User: The target is TraL from Dichelobacter nodosus, or possibly one domain of it: MTMKKYALPIISSIALATFTIYSSPAIAASQDECAIWLCAPSGFPSGCAAAKKAMKHRIRKGKSPLPPFSACAVKDKQTNPDDFTYTFKKVLKIEEHRVCERYIERKNKTSCTAYKTVPAHFRAGNSCYKGRKTKDNDPEKIAGCSAVLFELKVFEKGQQFGESFYFQ
The starting design is a 66-residue minibinder: QKEEKEQKEKFIKMRRNLLKDLREKAKGSDKGKKRFKKYKKLILSIASKFDPDIKEKIEKIIKEVA

Folding the sequences together gives this model.
Amino acid sequence: MTMKKYALPIISSIALATFTIYSSPAIAASQDECAIWLCAPSGFPSGCAAAKKAMKHRIRKGKSPLPPFSACAVKDKQTNPDDFTYTFKKVLKIEEHRVCERYIERKNKTSCTAYKTVPAHFRAGNSCYKGRKTKDNDPEKIAGCSAVLFELKVFEKGQQFGESFYFQ
Amino acid sequence: QKEEKEQKEKFIKMRRNLLKDLREKAKGSDKGKKRFKKYKKLILSIASKFDPDIKEKIEKIIKEVA
């Protein structure tokens, strides 16, 4: 007497489900997007036009300027994808200009007696103007400020890799 | 098929030109030479993610530029 039924191999399905629960989904990136990691630290030289377009497209869609580096590269003995990072922020382009270093006050009059040259530089900021426009006054312009730019820097293990890239 | 081949050729040409430019900038400085070595590894690591055929071509370009 001869019928044993109820072999239920359901236990194998539970093991497969456990693997899917612990898997992280891969983030897809295109070749043009991954080329941003190469092109940005080099200043987007000739031949990087597609990568630059991909970066600007990402920014227009509210995405980060670069995809995650782990989506673009394999880990090996010499390359750890987690070592590559970036910073992305607005900066003010400050042109070379003069400021008064010393004043003399006589009666109701202030006169500059010495000038200091401030060299061209970048500084943190989102606007060339100090404060908000009012109906009675326009806000004062930050001295030497000629543009508001994006600044993109790429890092390897916390050290800047290549050069900073500035764009509008 | 033709568009995919053309995109791979543009990909390869871009990496070749980038490596040549970085090689020129590396001349005469130890820091520039170290940066150039890092770029070679970075380019290869990215190429390896996408296609073995692209990886092989990039390895040839690295030897040509070295």
What is the site like?

Reply: The target offers a nonpolar patch around L38, F69, F84 and F161, bordered by polar residues such as Q31, T79 and E156. The binder meets it with its first two helices. All structures and outcomes here are computed, not measured.

User: Would M14R/R15I tighten or loosen the grip on the target?

Reply: Loosen it, by prediction. Binder M14 rests against target C39, while R15 only grazes target A35 and L38. The candidate has no reliable pose, so contacts cannot say which substitution hurts.

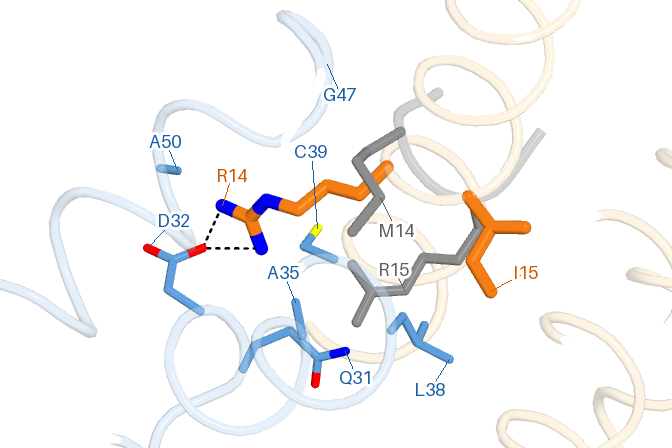
M14R/R15I near target A35, L38 and C39, with old side chains gray, new ones orange and target residues blue. These views use one predicted model apiece and draw its polar contacts as dashes; only those that persist from model to model count as bonds in the text.

User: How does binding shift, if at all, with Y39S/L42R?

Reply: It shifts far downward in the model, with no dependable pose. Binder Y39 touches target P41 and F161, and L42 nestles among target L38, F69, F84 and F161. Shrinking one and charging the other probably spoils this oily contact.

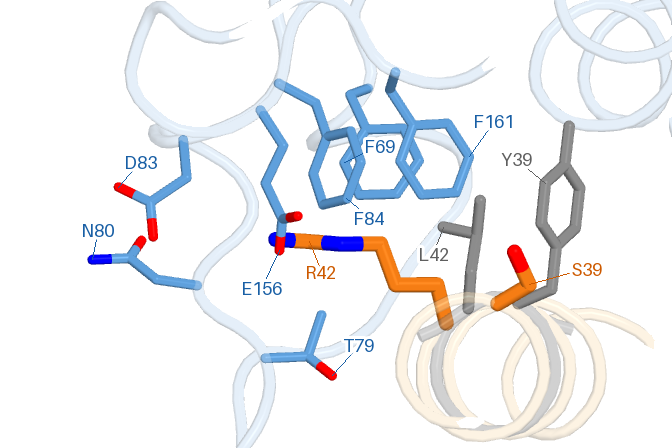
Y39S/L42R laid onto the earlier pose, near target F69, F84 and F161.

User: Is M14Q/L22Q/I46Y a help, a hindrance or neither?

Reply: A large predicted hindrance, and the placement is uncertain. Two nonpolar side chains turn polar, and tyrosine may be too bulky where binder I46 meets target L38 and F69.

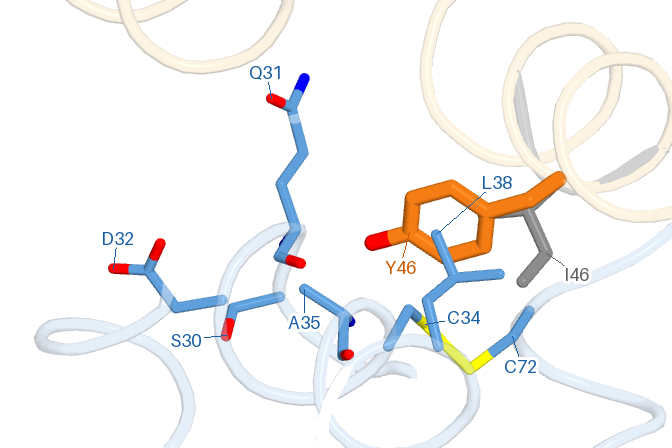
I46Y laid onto the earlier pose, near target C34 and L38.

User: Would K38R/K41H tighten or loosen the grip?

Reply: Tighten it, the model says, making this the working design. Binder R38 keeps lysine's salt bridge to target E156 and adds hydrogen bonds to T79 and the Q78 backbone. Binder H41 hydrogen-bonds to target D76 and T79, where lysine hardly reaches the surface.

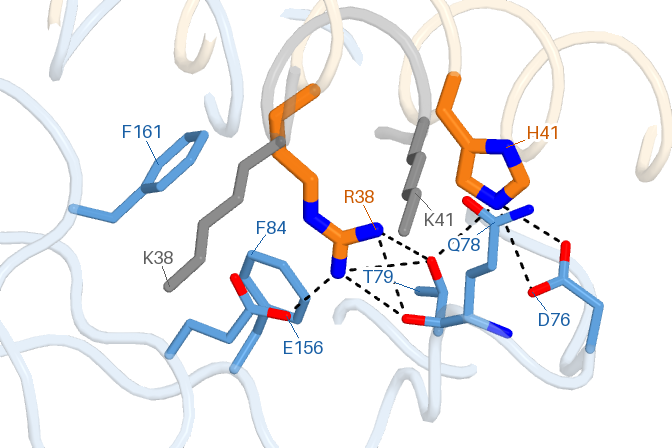
K38R/K41H beside target D76, Q78, T79 and E156.

User: How does binding shift with R38K alone?

Reply: Downward, by prediction, so R38 stays. Lysine still pairs with target E156 but loses the bonds to Q78 and T79. Arginine's broad tip likely helps by reaching several partners at once.

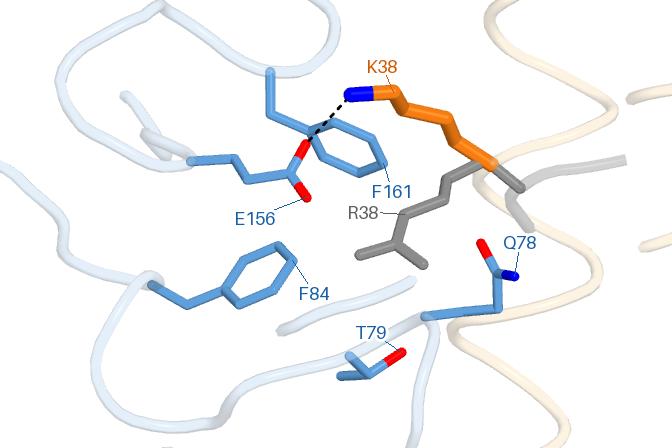
R38K beside target Q78, T79 and E156.

User: What is your verdict on Y39Q/L42K/I43V?

Reply: A severe hindrance in the model, with no trustworthy pose. All three original side chains touch target L38. Putting lysine's charge among the target's phenylalanines is a plausible cause, though nothing isolates it.

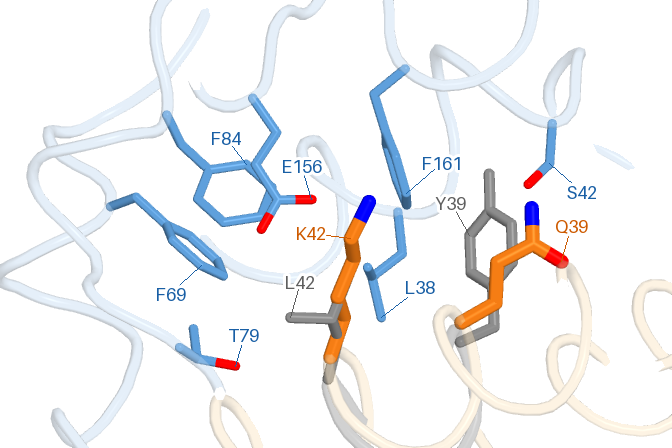
Y39Q/L42K laid onto the earlier pose, near target L38, F69 and F161.

User: Does N17Q/R38E tighten or loosen the hold?

Reply: It is expected to loosen it greatly, and the pose is unresolved. Binder N17 only brushes target G47, so suspicion falls on glutamate at 38, which could repel target E156.

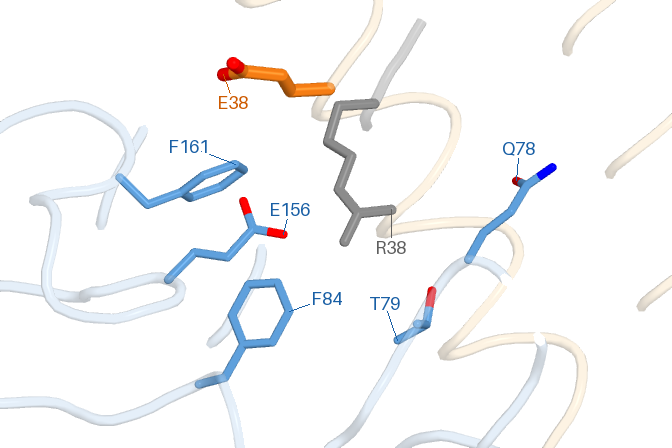
R38E near target T79 and E156.

User: Which way does K49V/F50V/I54S move binding?

Reply: Downward, as modelled. Binder V49 loses lysine's hydrogen bond to the target S70 backbone and its contact with V74, perhaps for lack of reach. Binder V50 still meets target Q31 and C34, while S54 makes no lasting contact.

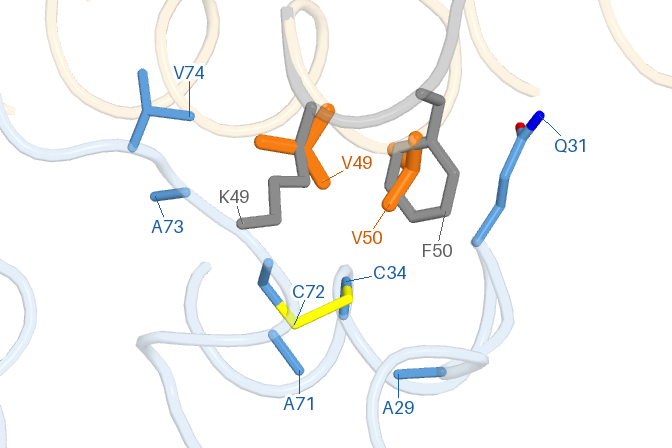
K49V/F50V near target Q31, C34, C72 and V74.

User: Does K8I/N17E/S45L help or hinder?

Reply: It is a predicted help and becomes the working design. Binder L45 keeps serine's backbone hydrogen bond with target V74 and adds side-chain contact with V74, D76 and T79. That extra coverage is the likeliest reason, since binder positions 8 and 17 make little or no contact.

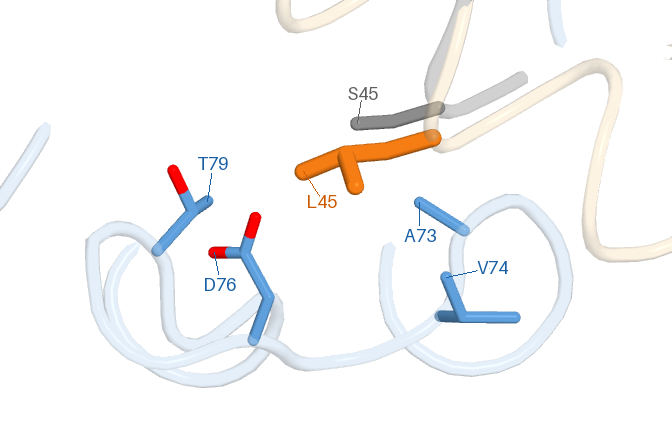
S45L beside target V74, D76 and T79.

User: Would R15Q/L18V/I46M tighten or loosen the grip?

Reply: Neither, by prediction, so it is not kept. Binder M46 retains target L38 and F69 and reaches C34 and C72. Binder V18 trades target C48 for G47, and Q15 stays marginal. Gains and losses may cancel.

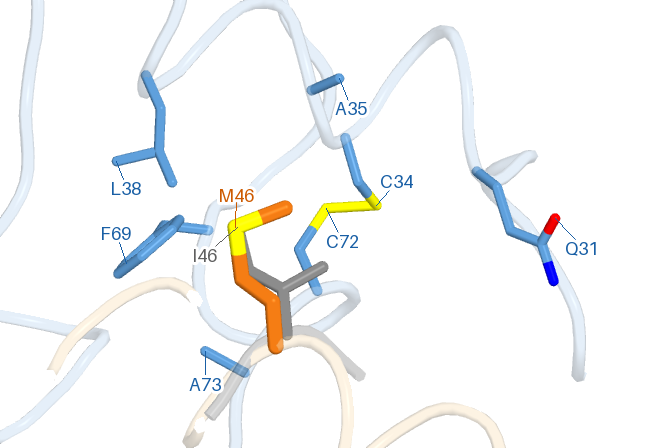
I46M among target C34, L38, F69 and C72.

User: How does binding shift with L18F/K49M/F50N?

Reply: Sharply downward in the model. Binder F18 touches more of the target, including L38, C39 and S42, and N50 hydrogen-bonds to target Q31. But M49 loses the bond to target S70, and binder L45 loses its backbone bond with target V74, suggesting a disturbed second helix.

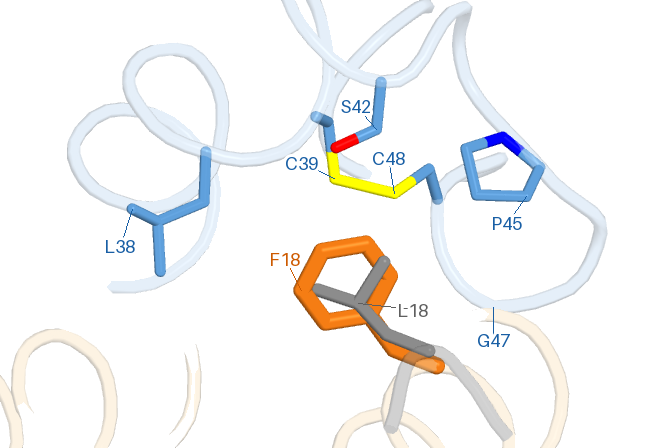
L18F near target L38, C39, S42 and P45.

User: Your verdict on E4L/L18I/Y39W?

Reply: A major predicted hindrance. Binder I18 leaves target P45 and C48 for L38 and S42, while W39 spreads over that same pair and loses tyrosine's hydrogen bond to S42. Crowding is possible. Binder position 4 stays clear of the target.

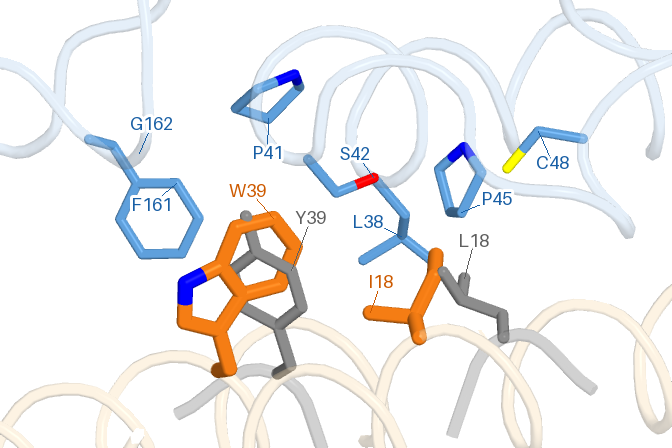
L18I/Y39W near target L38, S42, P45 and F161.

User: Is the grip tighter or looser with I43L/D51F/D53E?

Reply: Neither, the model suggests, so the working design stands. Binder L43 meets target L38 as isoleucine does, F51 picks up target Q31 without evident benefit, and E53 stays out of the interface.

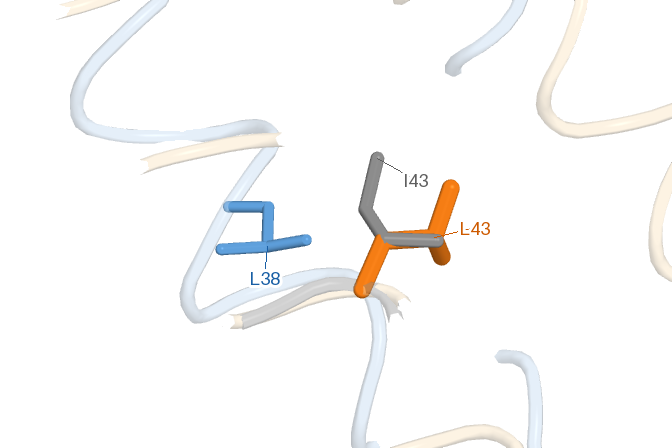
I43L beside target L38.

User: How does binding respond to D21Y/R35T/F50S?

Reply: It shifts upward, by prediction, and all three carry forward. Binder Y21 lies against target P45 as aspartate does, T35 gives up a salt bridge to target E163, and S50 loses steady contact with target Q31. Binder L18 and Y39 gain contact with target L38, but the contacts do not clearly explain the improvement.

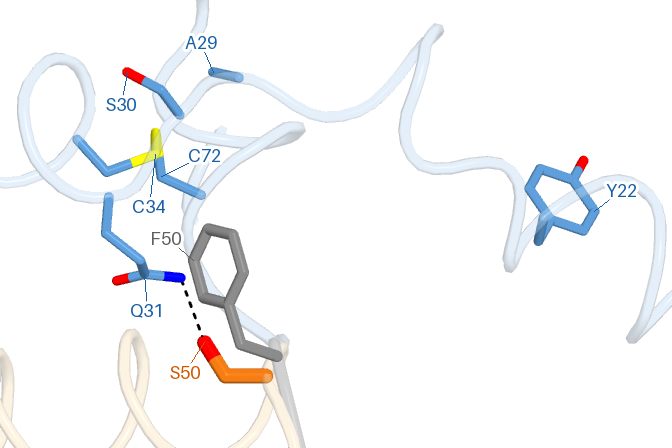
F50S near target S30, Q31 and C34.

User: Is Y39M a help, a hindrance or neither?

Reply: A predicted help, and it joins the working design. Methionine keeps tyrosine's contacts with target L38 and F161 while dropping the hydrogen bond to the S42 backbone. A flexible nonpolar chain probably fits here better than a rigid ring.

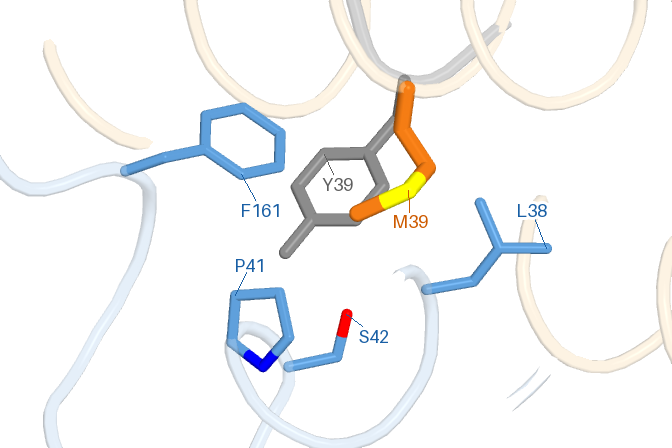
Y39M between target L38 and F161.

User: Would F11Q/R38N/L42A tighten or loosen the grip?

Reply: Loosen it greatly, as computed. Binder N38 loses target T79 and E156, and A42 loses target F69 and F84, probably leaving a hollow. Binder Q11 adds a hydrogen bond to target D32, which evidently cannot compensate.

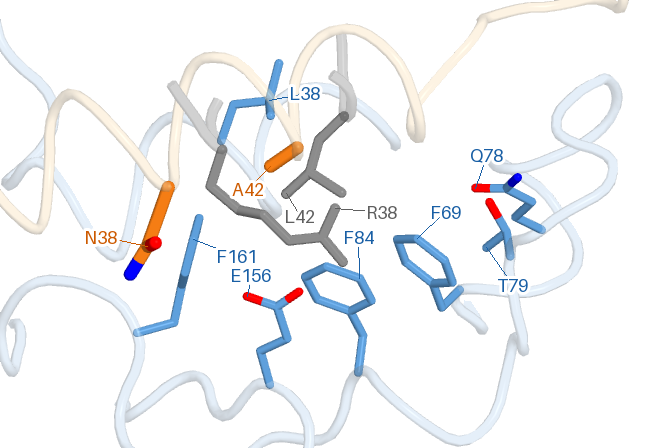
R38N/L42A near target F69, F84, E156 and F161.

User: Does binding shift with M14Y/K25R/L45V?

Reply: Not appreciably in the model, so it is set aside. Binder V45 keeps the backbone bond with target V74, and R25 keeps lysine's salt bridge to target E163. Binder Y14 trades target A35 and C39 for G47.

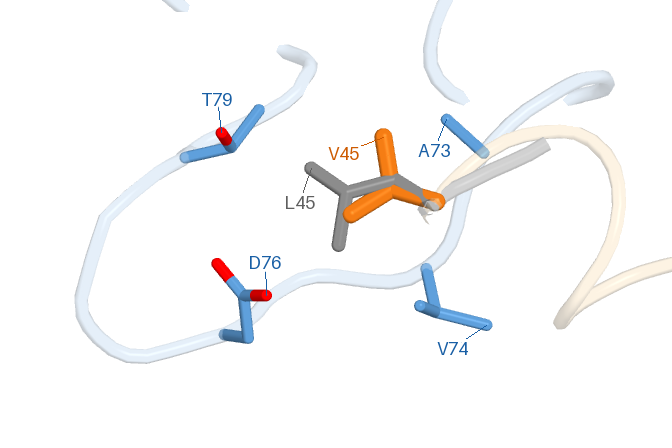
L45V beside target A73, V74 and T79.

User: And your verdict on R38L/L42I/I43T?

Reply: Neither help nor hindrance, by prediction, so it is not adopted. Leucine at binder position 38 loses target E156 and T79 but keeps F161. Binder I42 holds all three target phenylalanines and adds target L38, from which binder T43 withdraws. The salt bridge thus seems dispensable in this combination.

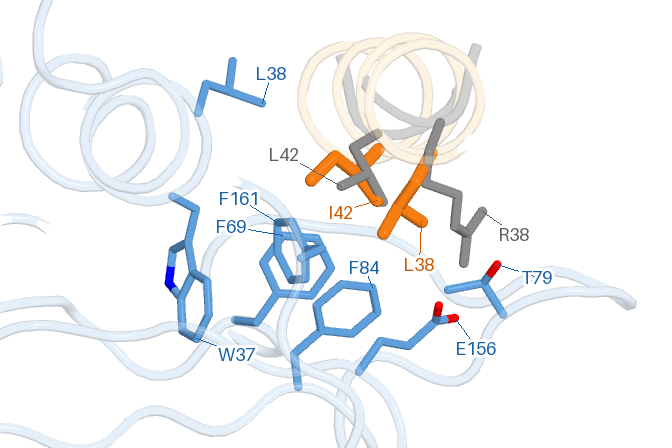
R38L/L42I near target F69, F84, E156 and F161.

User: Which design is best overall, and what does this target want?

Reply: The best carries K8I/N17E/D21Y/R35T/K38R/Y39M/K41H/S45L/F50S: QKEEKEQIEKFIKMRRELLKYLREKAKGSDKGKKTFKRMKHLILLIASKSDPDIKEKIEKIIKEVA

It is predicted to bind far better than the start, with a confidently modelled interface.

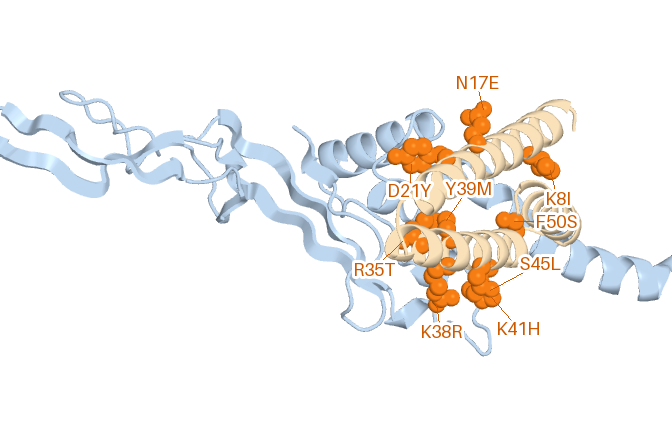
The final complex, target pale blue and binder pale orange, with side chains that differ from the start as orange spheres.

The predictions favor a nonpolar core on the binder's second helix: methionine at 39, leucine or isoleucine at 42, and isoleucine or methionine at 46, covering target L38, F69, F84 and F161. Binder I43 and L18 also meet target L38, and leucine or valine at 45 lies along target V74.

Around that core, they favor arginine over lysine at binder position 38, facing target T79 and E156, though leucine is tolerated in one combination. Binder H41 bonds to target D76, and K49 to the target S70 backbone.

They disfavor candidates with a charge or alanine at binder position 42, glutamate or asparagine at 38, larger rings at 18, 39 or 46, or no lysine at 49. Those warnings all come from combined substitutions, so each is an inference.